# Editing a minibinder against an Inovirus Gp2 family protein

Target, an Inovirus Gp2 family protein from Alteromonadales: MYLTHQRIFEYSGQLWLINSRKSGCYTPMLKTMIEQVLVMLTYYKRVTLIRFDLHQPTNTATSKRITQFNRRFKQKLIARYGVNKVGFCWCREQEKAKAQHYHFVVMLDGRTVQASWGIGLLVNEVWQQMGGTYWLPKRHYNLVRGELNELSKAIYRVSYLAKGRGKGYRPAQSKDYGTSRLKPNVTNYPHFK

Starting minibinder: MEEIKKFIREYIKENGHEMSPAELFLKVSDDYFKKIGIGDYGDNEELDLELLEAFREVMEELR

The two are predicted to dock like this:
Amino acid sequence: MYLTHQRIFEYSGQLWLINSRKSGCYTPMLKTMIEQVLVMLTYYKRVTLIRFDLHQPTNTATSKRITQFNRRFKQKLIARYGVNKVGFCWCREQEKAKAQHYHFVVMLDGRTVQASWGIGLLVNEVWQQMGGTYWLPKRHYNLVRGELNELSKAIYRVSYLAKGRGKGYRPAQSKDYGTSRLKPNVTNYPHFK
Amino acid sequence: MEEIKKFIREYIKENGHEMSPAELFLKVSDDYFKKIGIGDYGDNEELDLELLEAFREVMEELR
């Protein structure tokens, strides 16, 4: 996977500041993750983006736990909030001598969900039932279609998931990350000039 | 913000018309950091984002 150390990443006709210092960012991951943030704004004028971490007590050979988490979490989001489109990005990270953990971003209709702590309760419920040890809330961002400042802050935060941490196996196996695969509502796709 | 935009406008007027927007931003931001003595970009995430915002506004003005 191609790795950039540049401070700026050009995507969809706009310059985005990315968190590339030290380890750089993988450009295929950046493209996929930024696209899903932009796509969510084609469905909703307001999008709530929530960043959190998930920890597990022991290493696992695959990302089956996060895949199952994502499925159950999405089901509970639909049931609790009635949400229609759910955007997400995740990556798996491991350092020697520590269990793997996951960085996760969820994106939801901002008219339905405005704050992160109710979502955090749901994350904790689902993750603990699956043998996770805890979760760490990070930040949330309230995005508005056509407004670049908060979007730029959110994209900078999301770019952390694309970092090229110095492990011998990362990211030769690009299946240690995942995104939603929502297609844009092309009528509302942002046209940055 | 207005002082940053003034710096960027003057920089672009003197240097800017044959560079890509990305090249131009990187050069102007490096020179701004040197001027104010903060060192490398990324030492202050808030300033980096403020520079990008100011740069976008100036580029829109000059379009």
């Amino acid at each position: 996977m191609y790795l950039t150390h540049q401070r700026i990443f050009e995507y969809s006709g706009q310059l985005w500041l990315i968190n590339s210092r030290k380890s750089g960012c993988y450009t295929p991951m950046l493209k996929t993750m930024i696209e899903q943030v932009l796509v969510m704004l084609t469905y909703y004028k307001r999008v709530t983006l929530i960043r959190f971490d998930l920890h597990q007590p022991t290493n696992t050979a695959t990302s089956k736990r996060i895949t199952q988490f994502n499925r159950r979490f999405k089901q509970k989001l639909i049931a609790r909030y009635g949400v229609n489109k759910v955007g997400f990005c995740w990556c798996r990270e491991q350092e020697k001598a520590k269990a793997q953990h996951y960085h996760f971003v969820v994106m939801l209709d901002g008219r339905t969900v405005q704050a992160s702590w109710g979502i955090g309760l749901l994350v904790n419920e689902v993750w603990q039932q699956m043998g996770g040890t805890y979760w760490l809330p990070k930040r949330h961002y309230n995005l508005v279609r056509g407004e670049l400042n908060e979007l730029s802050k959110a994209i900078y935060r999301v770019s952390y998931l694309a970092k090229g941490r110095g492990k011998g196996y990362r990211p030769a196996q690009s299946k240690d990350y995942g995104t939603s695969r929502l297609k844009p509502n092309v009528t509302n796709y942002p046209h940055f000039k | 913000m207005e002082e940053i935009k003034k710096f960027i406008r003057e920089y672009i007027k003197e240097n800017g018309h044959e560079m890509s927007p990305a090249e131009l931003f990187l050069k102007v931001s490096d020179d701004y950091f040197k001027k104010i003595g903060i060192g490398d970009y990324g030492d202050n995430e808030e300033l980096d984002l403020e520079l990008l915002e100011a740069f976008r506004e100036v580029m829109e003005e000059l379009r």

None of these binders was made or assayed; all structures and binding effects are predictions.

## Design 1: p.Ala22Lys

With p.Ala22Lys, predicted affinity rose over the starting binder. Ala22, in binder helix 2, had only grazed target Leu15. Lysine hydrogen-bonded to target Gln6 and packed against Ile8, probably benefiting from a long carbon stem with a polar tip. This design became the parent.

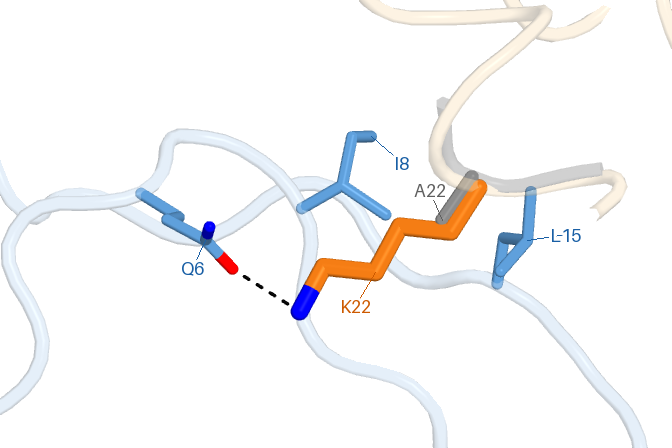
The p.Ala22Lys edit, with the old side chain gray, the new one orange, and target Gln6, Ile8 and Leu15 blue. Only one of the repeated predictions is pictured each time, with dashes for its possible hydrogen bonds; the text goes by what most predictions agree on, which may be fewer bonds.

## Design 2: p.Leu49Phe

The p.Leu49Phe design was predicted to bind more tightly than the parent. In binder helix 3, Leu49 had rested against target Leu17, Ser152 and Lys153. Phenylalanine kept these contacts and reached Tyr156, suggesting that its ring filled the site better. Although binder Asp48 lost its salt bridge to target Arg7, the edit was carried forward.

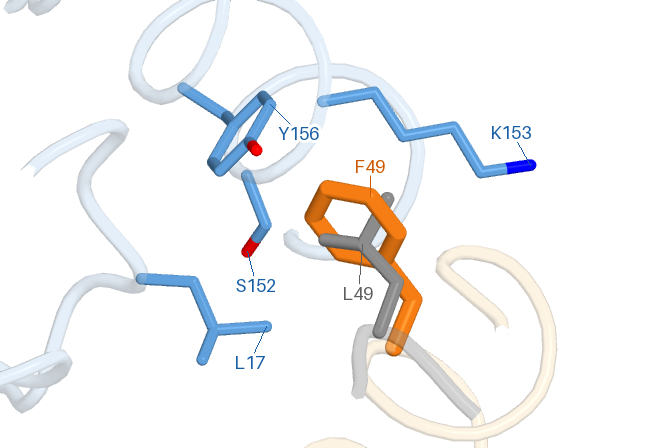
The p.Leu49Phe edit beside target Leu17, Ser152, Lys153 and Tyr156.

## Design 3: p.Phe33Asn/p.Glu60Lys

The pair p.Phe33Asn/p.Glu60Lys left predicted affinity about level. Binder position 33, in helix 2, only brushed target Arg7 with either residue. In helix 3, Lys60 gave up glutamate's salt bridge to target Lys193, which seemed dispensable in this combination. The parent stayed.

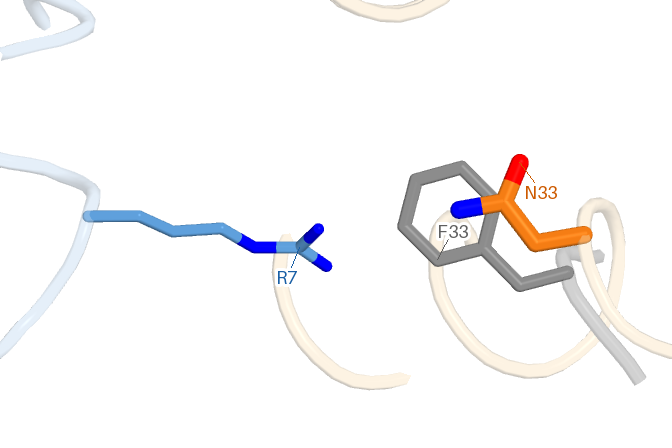
The p.Phe33Asn edit near target Arg7.

## Design 4: p.Phe49Met

Predicted affinity fell with p.Phe49Met. Methionine touched the same target residues as phenylalanine (Leu17, Ser152, Lys153 and Tyr156), so its partners alone did not explain the drop. A flexible chain may have fitted less snugly than a rigid ring. Binder Glu45 also lost its hydrogen bond to target Tyr156. Phe49 was kept.

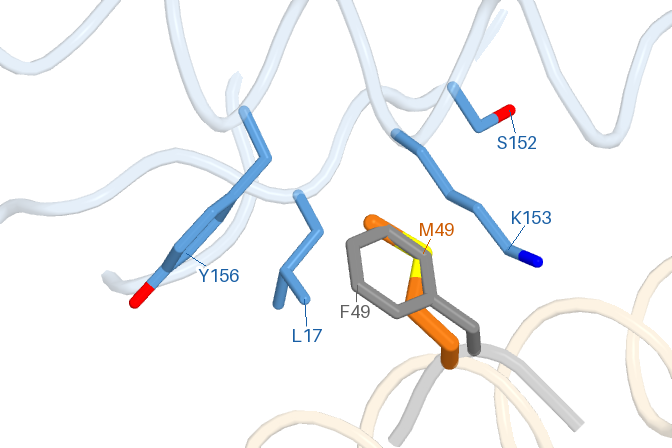
The p.Phe49Met edit against target Leu17, Ser152, Lys153 and Tyr156.

## Design 5: p.Arg56Asn

The p.Arg56Asn design came out far behind in the prediction. From binder helix 3, Arg56 had hydrogen-bonded to target Gln14, Ser152 and the Leu15 backbone, while packing on Gln14 and Leu148. Asparagine retained only the Gln14 hydrogen bond, apparently too short to span the target's strand and helix. Arg56 remained.

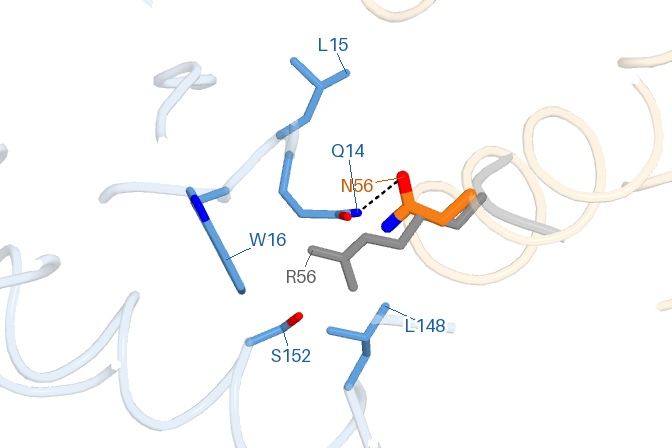
The p.Arg56Asn edit among target Gln14, Leu15, Trp16, Leu148 and Ser152.

## Design 6: p.Phe49Tyr/p.Arg56Val

Together, p.Phe49Tyr/p.Arg56Val were expected to hurt binding. The binder adopted a different pose. Tyr49 left the Leu17 site, hydrogen-bonding to target Arg139 and Tyr141 and packing against them and Arg157. Val56, unable to reproduce arginine's hydrogen bonds, lay against target Lys153. Either edit could have driven the move, and neither was kept.

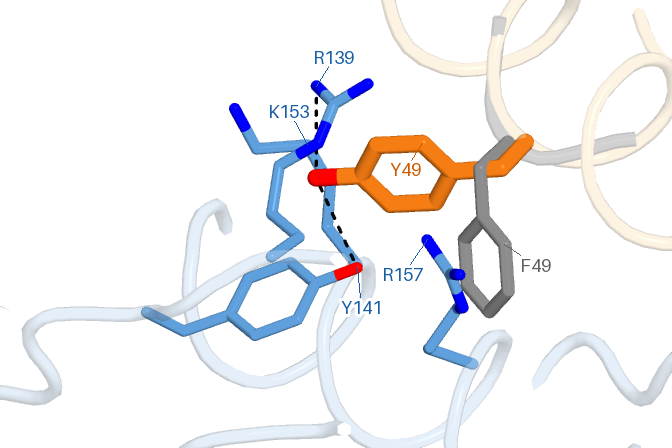
The p.Phe49Tyr edit, with the old binder overlaid on the new pose, beside target Arg139, Tyr141, Lys153 and Arg157.

## Design 7: p.Gly42Trp/p.Arg56Phe

The p.Gly42Trp/p.Arg56Phe design was predicted to bind more weakly. In a binder loop, Gly42 had hardly reached target Arg21, whereas tryptophan packed on Arg7, Ser20 and Arg21. Phe56 lay against target Gln14 and Leu15 without arginine's hydrogen bonds. That loss plausibly outweighed the added packing, though the edits were not separated. The parent stood.

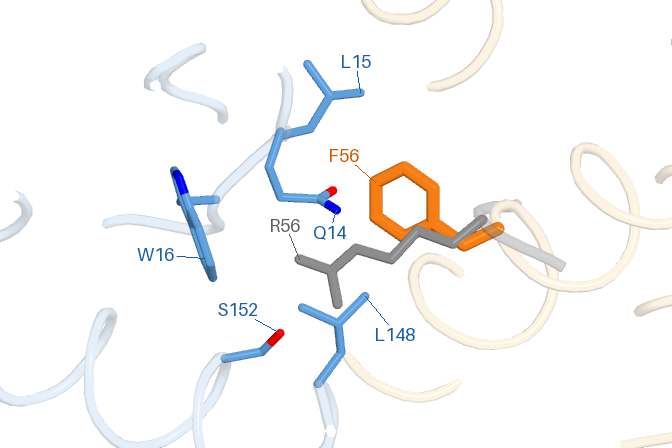
The p.Arg56Phe edit among target Gln14, Leu15, Trp16, Leu148 and Ser152.

## Design 8: p.Ser29Tyr

With p.Ser29Tyr, predicted affinity fell sharply. Both residues at this helix 2 position hydrogen-bonded to target Arg7. However, binder Leu26 lost its packing and backbone hydrogen bond with Arg7, and Lys22 came away from target Ile8. The bulky ring may have pushed the helix off the target. Ser29 was retained.

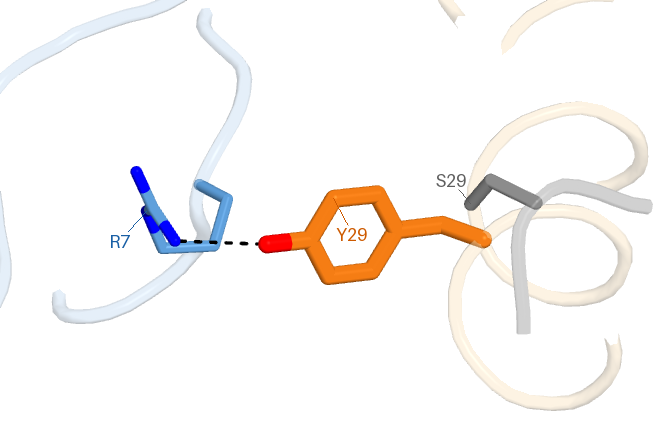
The p.Ser29Tyr edit next to target Arg7.

## Design 9: p.Phe49Glu

The edit p.Phe49Glu put the design far behind in the prediction. No reliable binding pose emerged, so new contacts could not be assigned. A charged carboxylate was presumably a poor substitute for the ring between target Leu17 and Tyr156, even with Lys153 nearby. The edit was dropped.

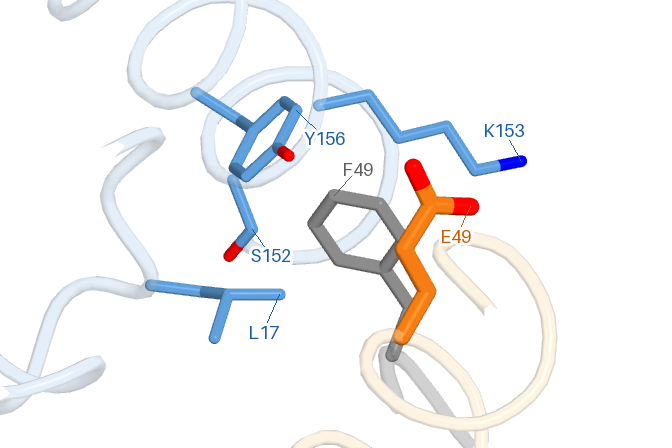
The p.Phe49Glu edit, shown with target Leu17, Ser152, Lys153 and Tyr156.

## Design 10: p.Asp48Tyr

Weaker binding was predicted for p.Asp48Tyr. Asp48, in binder helix 3, had only skimmed target Leu17; tyrosine packed on both Leu17 and Arg7. Meanwhile, binder Leu26 and Ser29 lost their hydrogen bonds to Arg7, and Leu26 its packing, suggesting that the ring disturbed the arginine's fit against helix 2. The parent was unchanged.

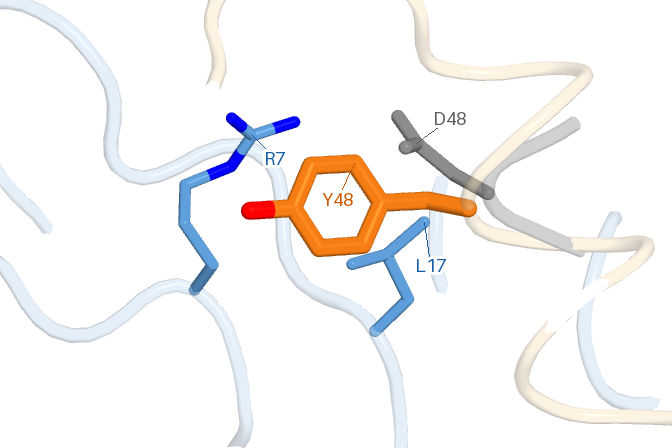
The p.Asp48Tyr edit beside target Arg7 and Leu17.

## Design 11: p.Glu45Met/p.Asp48Gln

The p.Glu45Met/p.Asp48Gln design came out ahead in the prediction. In binder helix 3, Met45 kept glutamate's packing on target Tyr156 but not its hydrogen bond. Gln48 went beyond aspartate's glancing contact, packing on target Leu17 and Arg7 and hydrogen-bonding to Arg7. A slender amide may suit that spot, and a nonpolar chain the tyrosine ring, but neither edit was tried alone. Both entered the new parent.

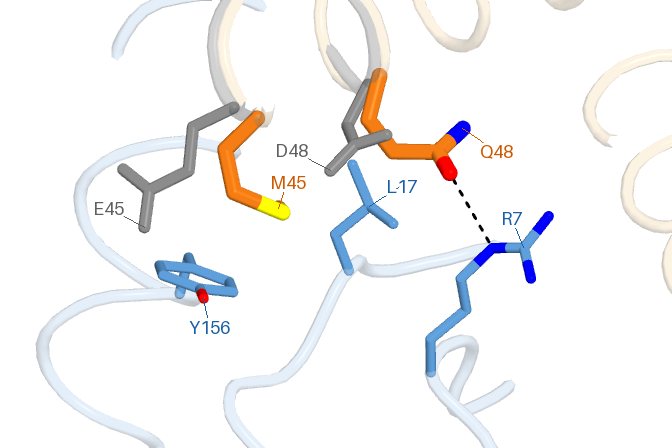
The p.Glu45Met/p.Asp48Gln edits with target Arg7, Leu17 and Tyr156.

## Design 12: p.Ser29Ile/p.Glu53Gln

For p.Ser29Ile/p.Glu53Gln, predicted affinity fell. Ser29 now only grazed target Arg7, and isoleucine did little more, brushing Arg7 and Leu17. In binder helix 3, Gln53 still packed on target Asn149 but lacked glutamate's hydrogen bond. Binder Asp30 also lost its salt bridge to Arg7, perhaps disturbed by its larger neighbour. Neither edit was adopted.

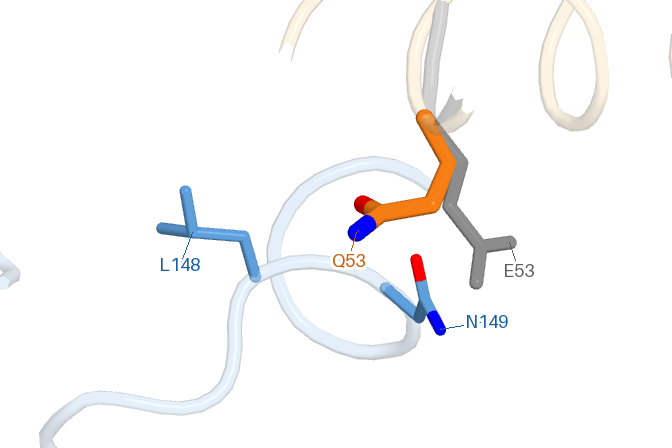
The p.Glu53Gln edit near target Leu148 and Asn149.

## Design 13: p.Pro21Asp/p.Glu53Gln

The p.Pro21Asp/p.Glu53Gln design finished roughly even with the parent in the prediction. Binder position 21, in helix 2, stayed at the fringe of target Leu15. Gln53 again lost the hydrogen bond to target Asn149, merely grazing it and Leu148. This pointed toward Ile29 as the liability in design 12, unless Asp21 compensated here. The parent was kept.

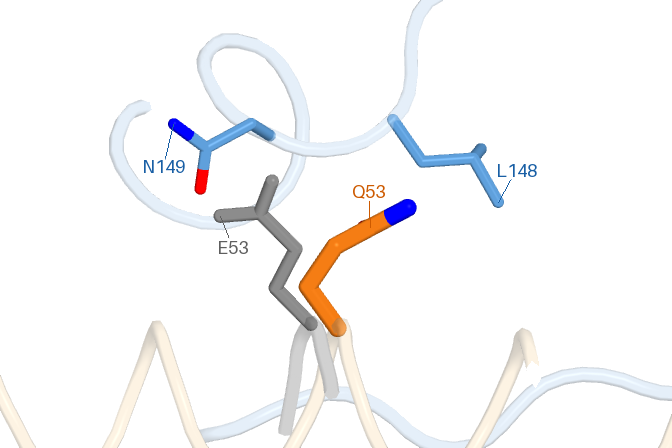
The p.Glu53Gln edit beside target Leu148 and Asn149.

## Design 14: p.Leu26Ala/p.Tyr41Lys

Predicted affinity held about steady with p.Leu26Ala/p.Tyr41Lys. In binder helix 2, Ala26 gave up leucine's packing on target Arg7 and Ile8 but made a backbone hydrogen bond to Arg7. In the loop, Lys41 kept tyrosine's contact with target Arg7 but not Arg21. New packing elsewhere, including binder Met45 on target Leu17, may have offset the losses. The parent remained.

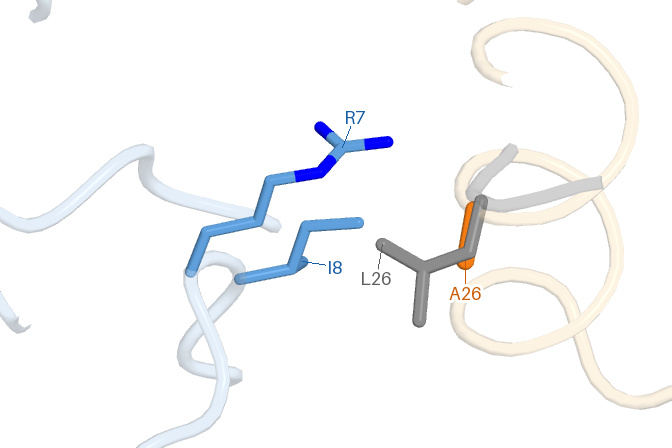
The p.Leu26Ala edit next to target Arg7 and Ile8.

## Design 15: p.Lys22Leu

The edit p.Lys22Leu was expected to hurt binding. Leucine packed on target Ile8 and Leu15 but could not replace lysine's hydrogen bond to Gln6, and binder Gln48 lost its hydrogen bond to target Arg7. With alanine also behind lysine in the prediction, the polar tip appeared to matter. Lys22 stayed.

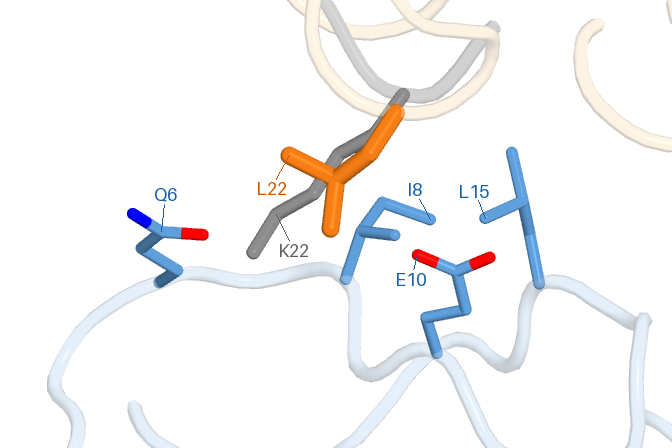
The p.Lys22Leu edit among target Gln6, Ile8, Glu10 and Leu15.

## The final design

Design 11 was the best overall, carrying p.Ala22Lys/p.Glu45Met/p.Asp48Gln/p.Leu49Phe. It came out far ahead of the starting binder in the prediction, with a confidently modelled interface.

Final minibinder: MEEIKKFIREYIKENGHEMSPKELFLKVSDDYFKKIGIGDYGDNMELQFELLEAFREVMEELR

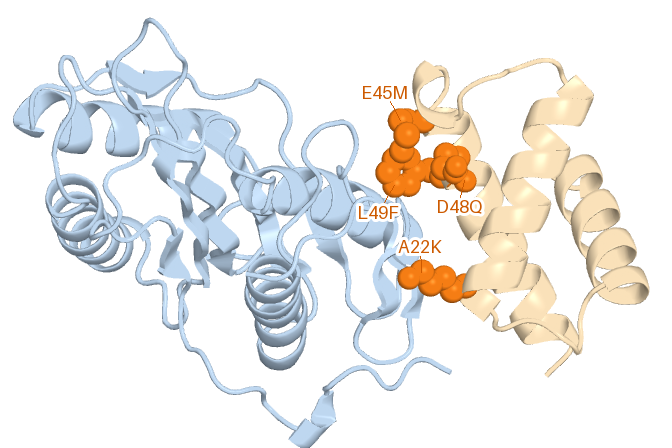
The final complex, with the target pale blue, the binder pale orange and the side chains changed from the start as orange spheres.

## What this target wants from a binder

The predictions favored two anchors on binder helix 3: phenylalanine at 49, against target Leu17, Ser152, Lys153 and Tyr156, and arginine at 56, hydrogen-bonding to target Gln14, Ser152 and the Leu15 backbone. They also favored lysine at binder position 22, reaching target Gln6 and Ile8, and Met45 with Gln48 as a pair, covering target Tyr156, Leu17 and Arg7. Small serine did best at 29, beside the salt bridge from binder Asp30 to target Arg7.

The predictions disfavored glutamate at binder position 49, methionine there less severely, leucine at 22, and tyrosine at 29 or 48 near target Arg7. Every design lacking Arg56 fell behind. Binder positions 21, 26, 33, 41, 53 and 60 appeared more tolerant, though each was changed only as part of a pair.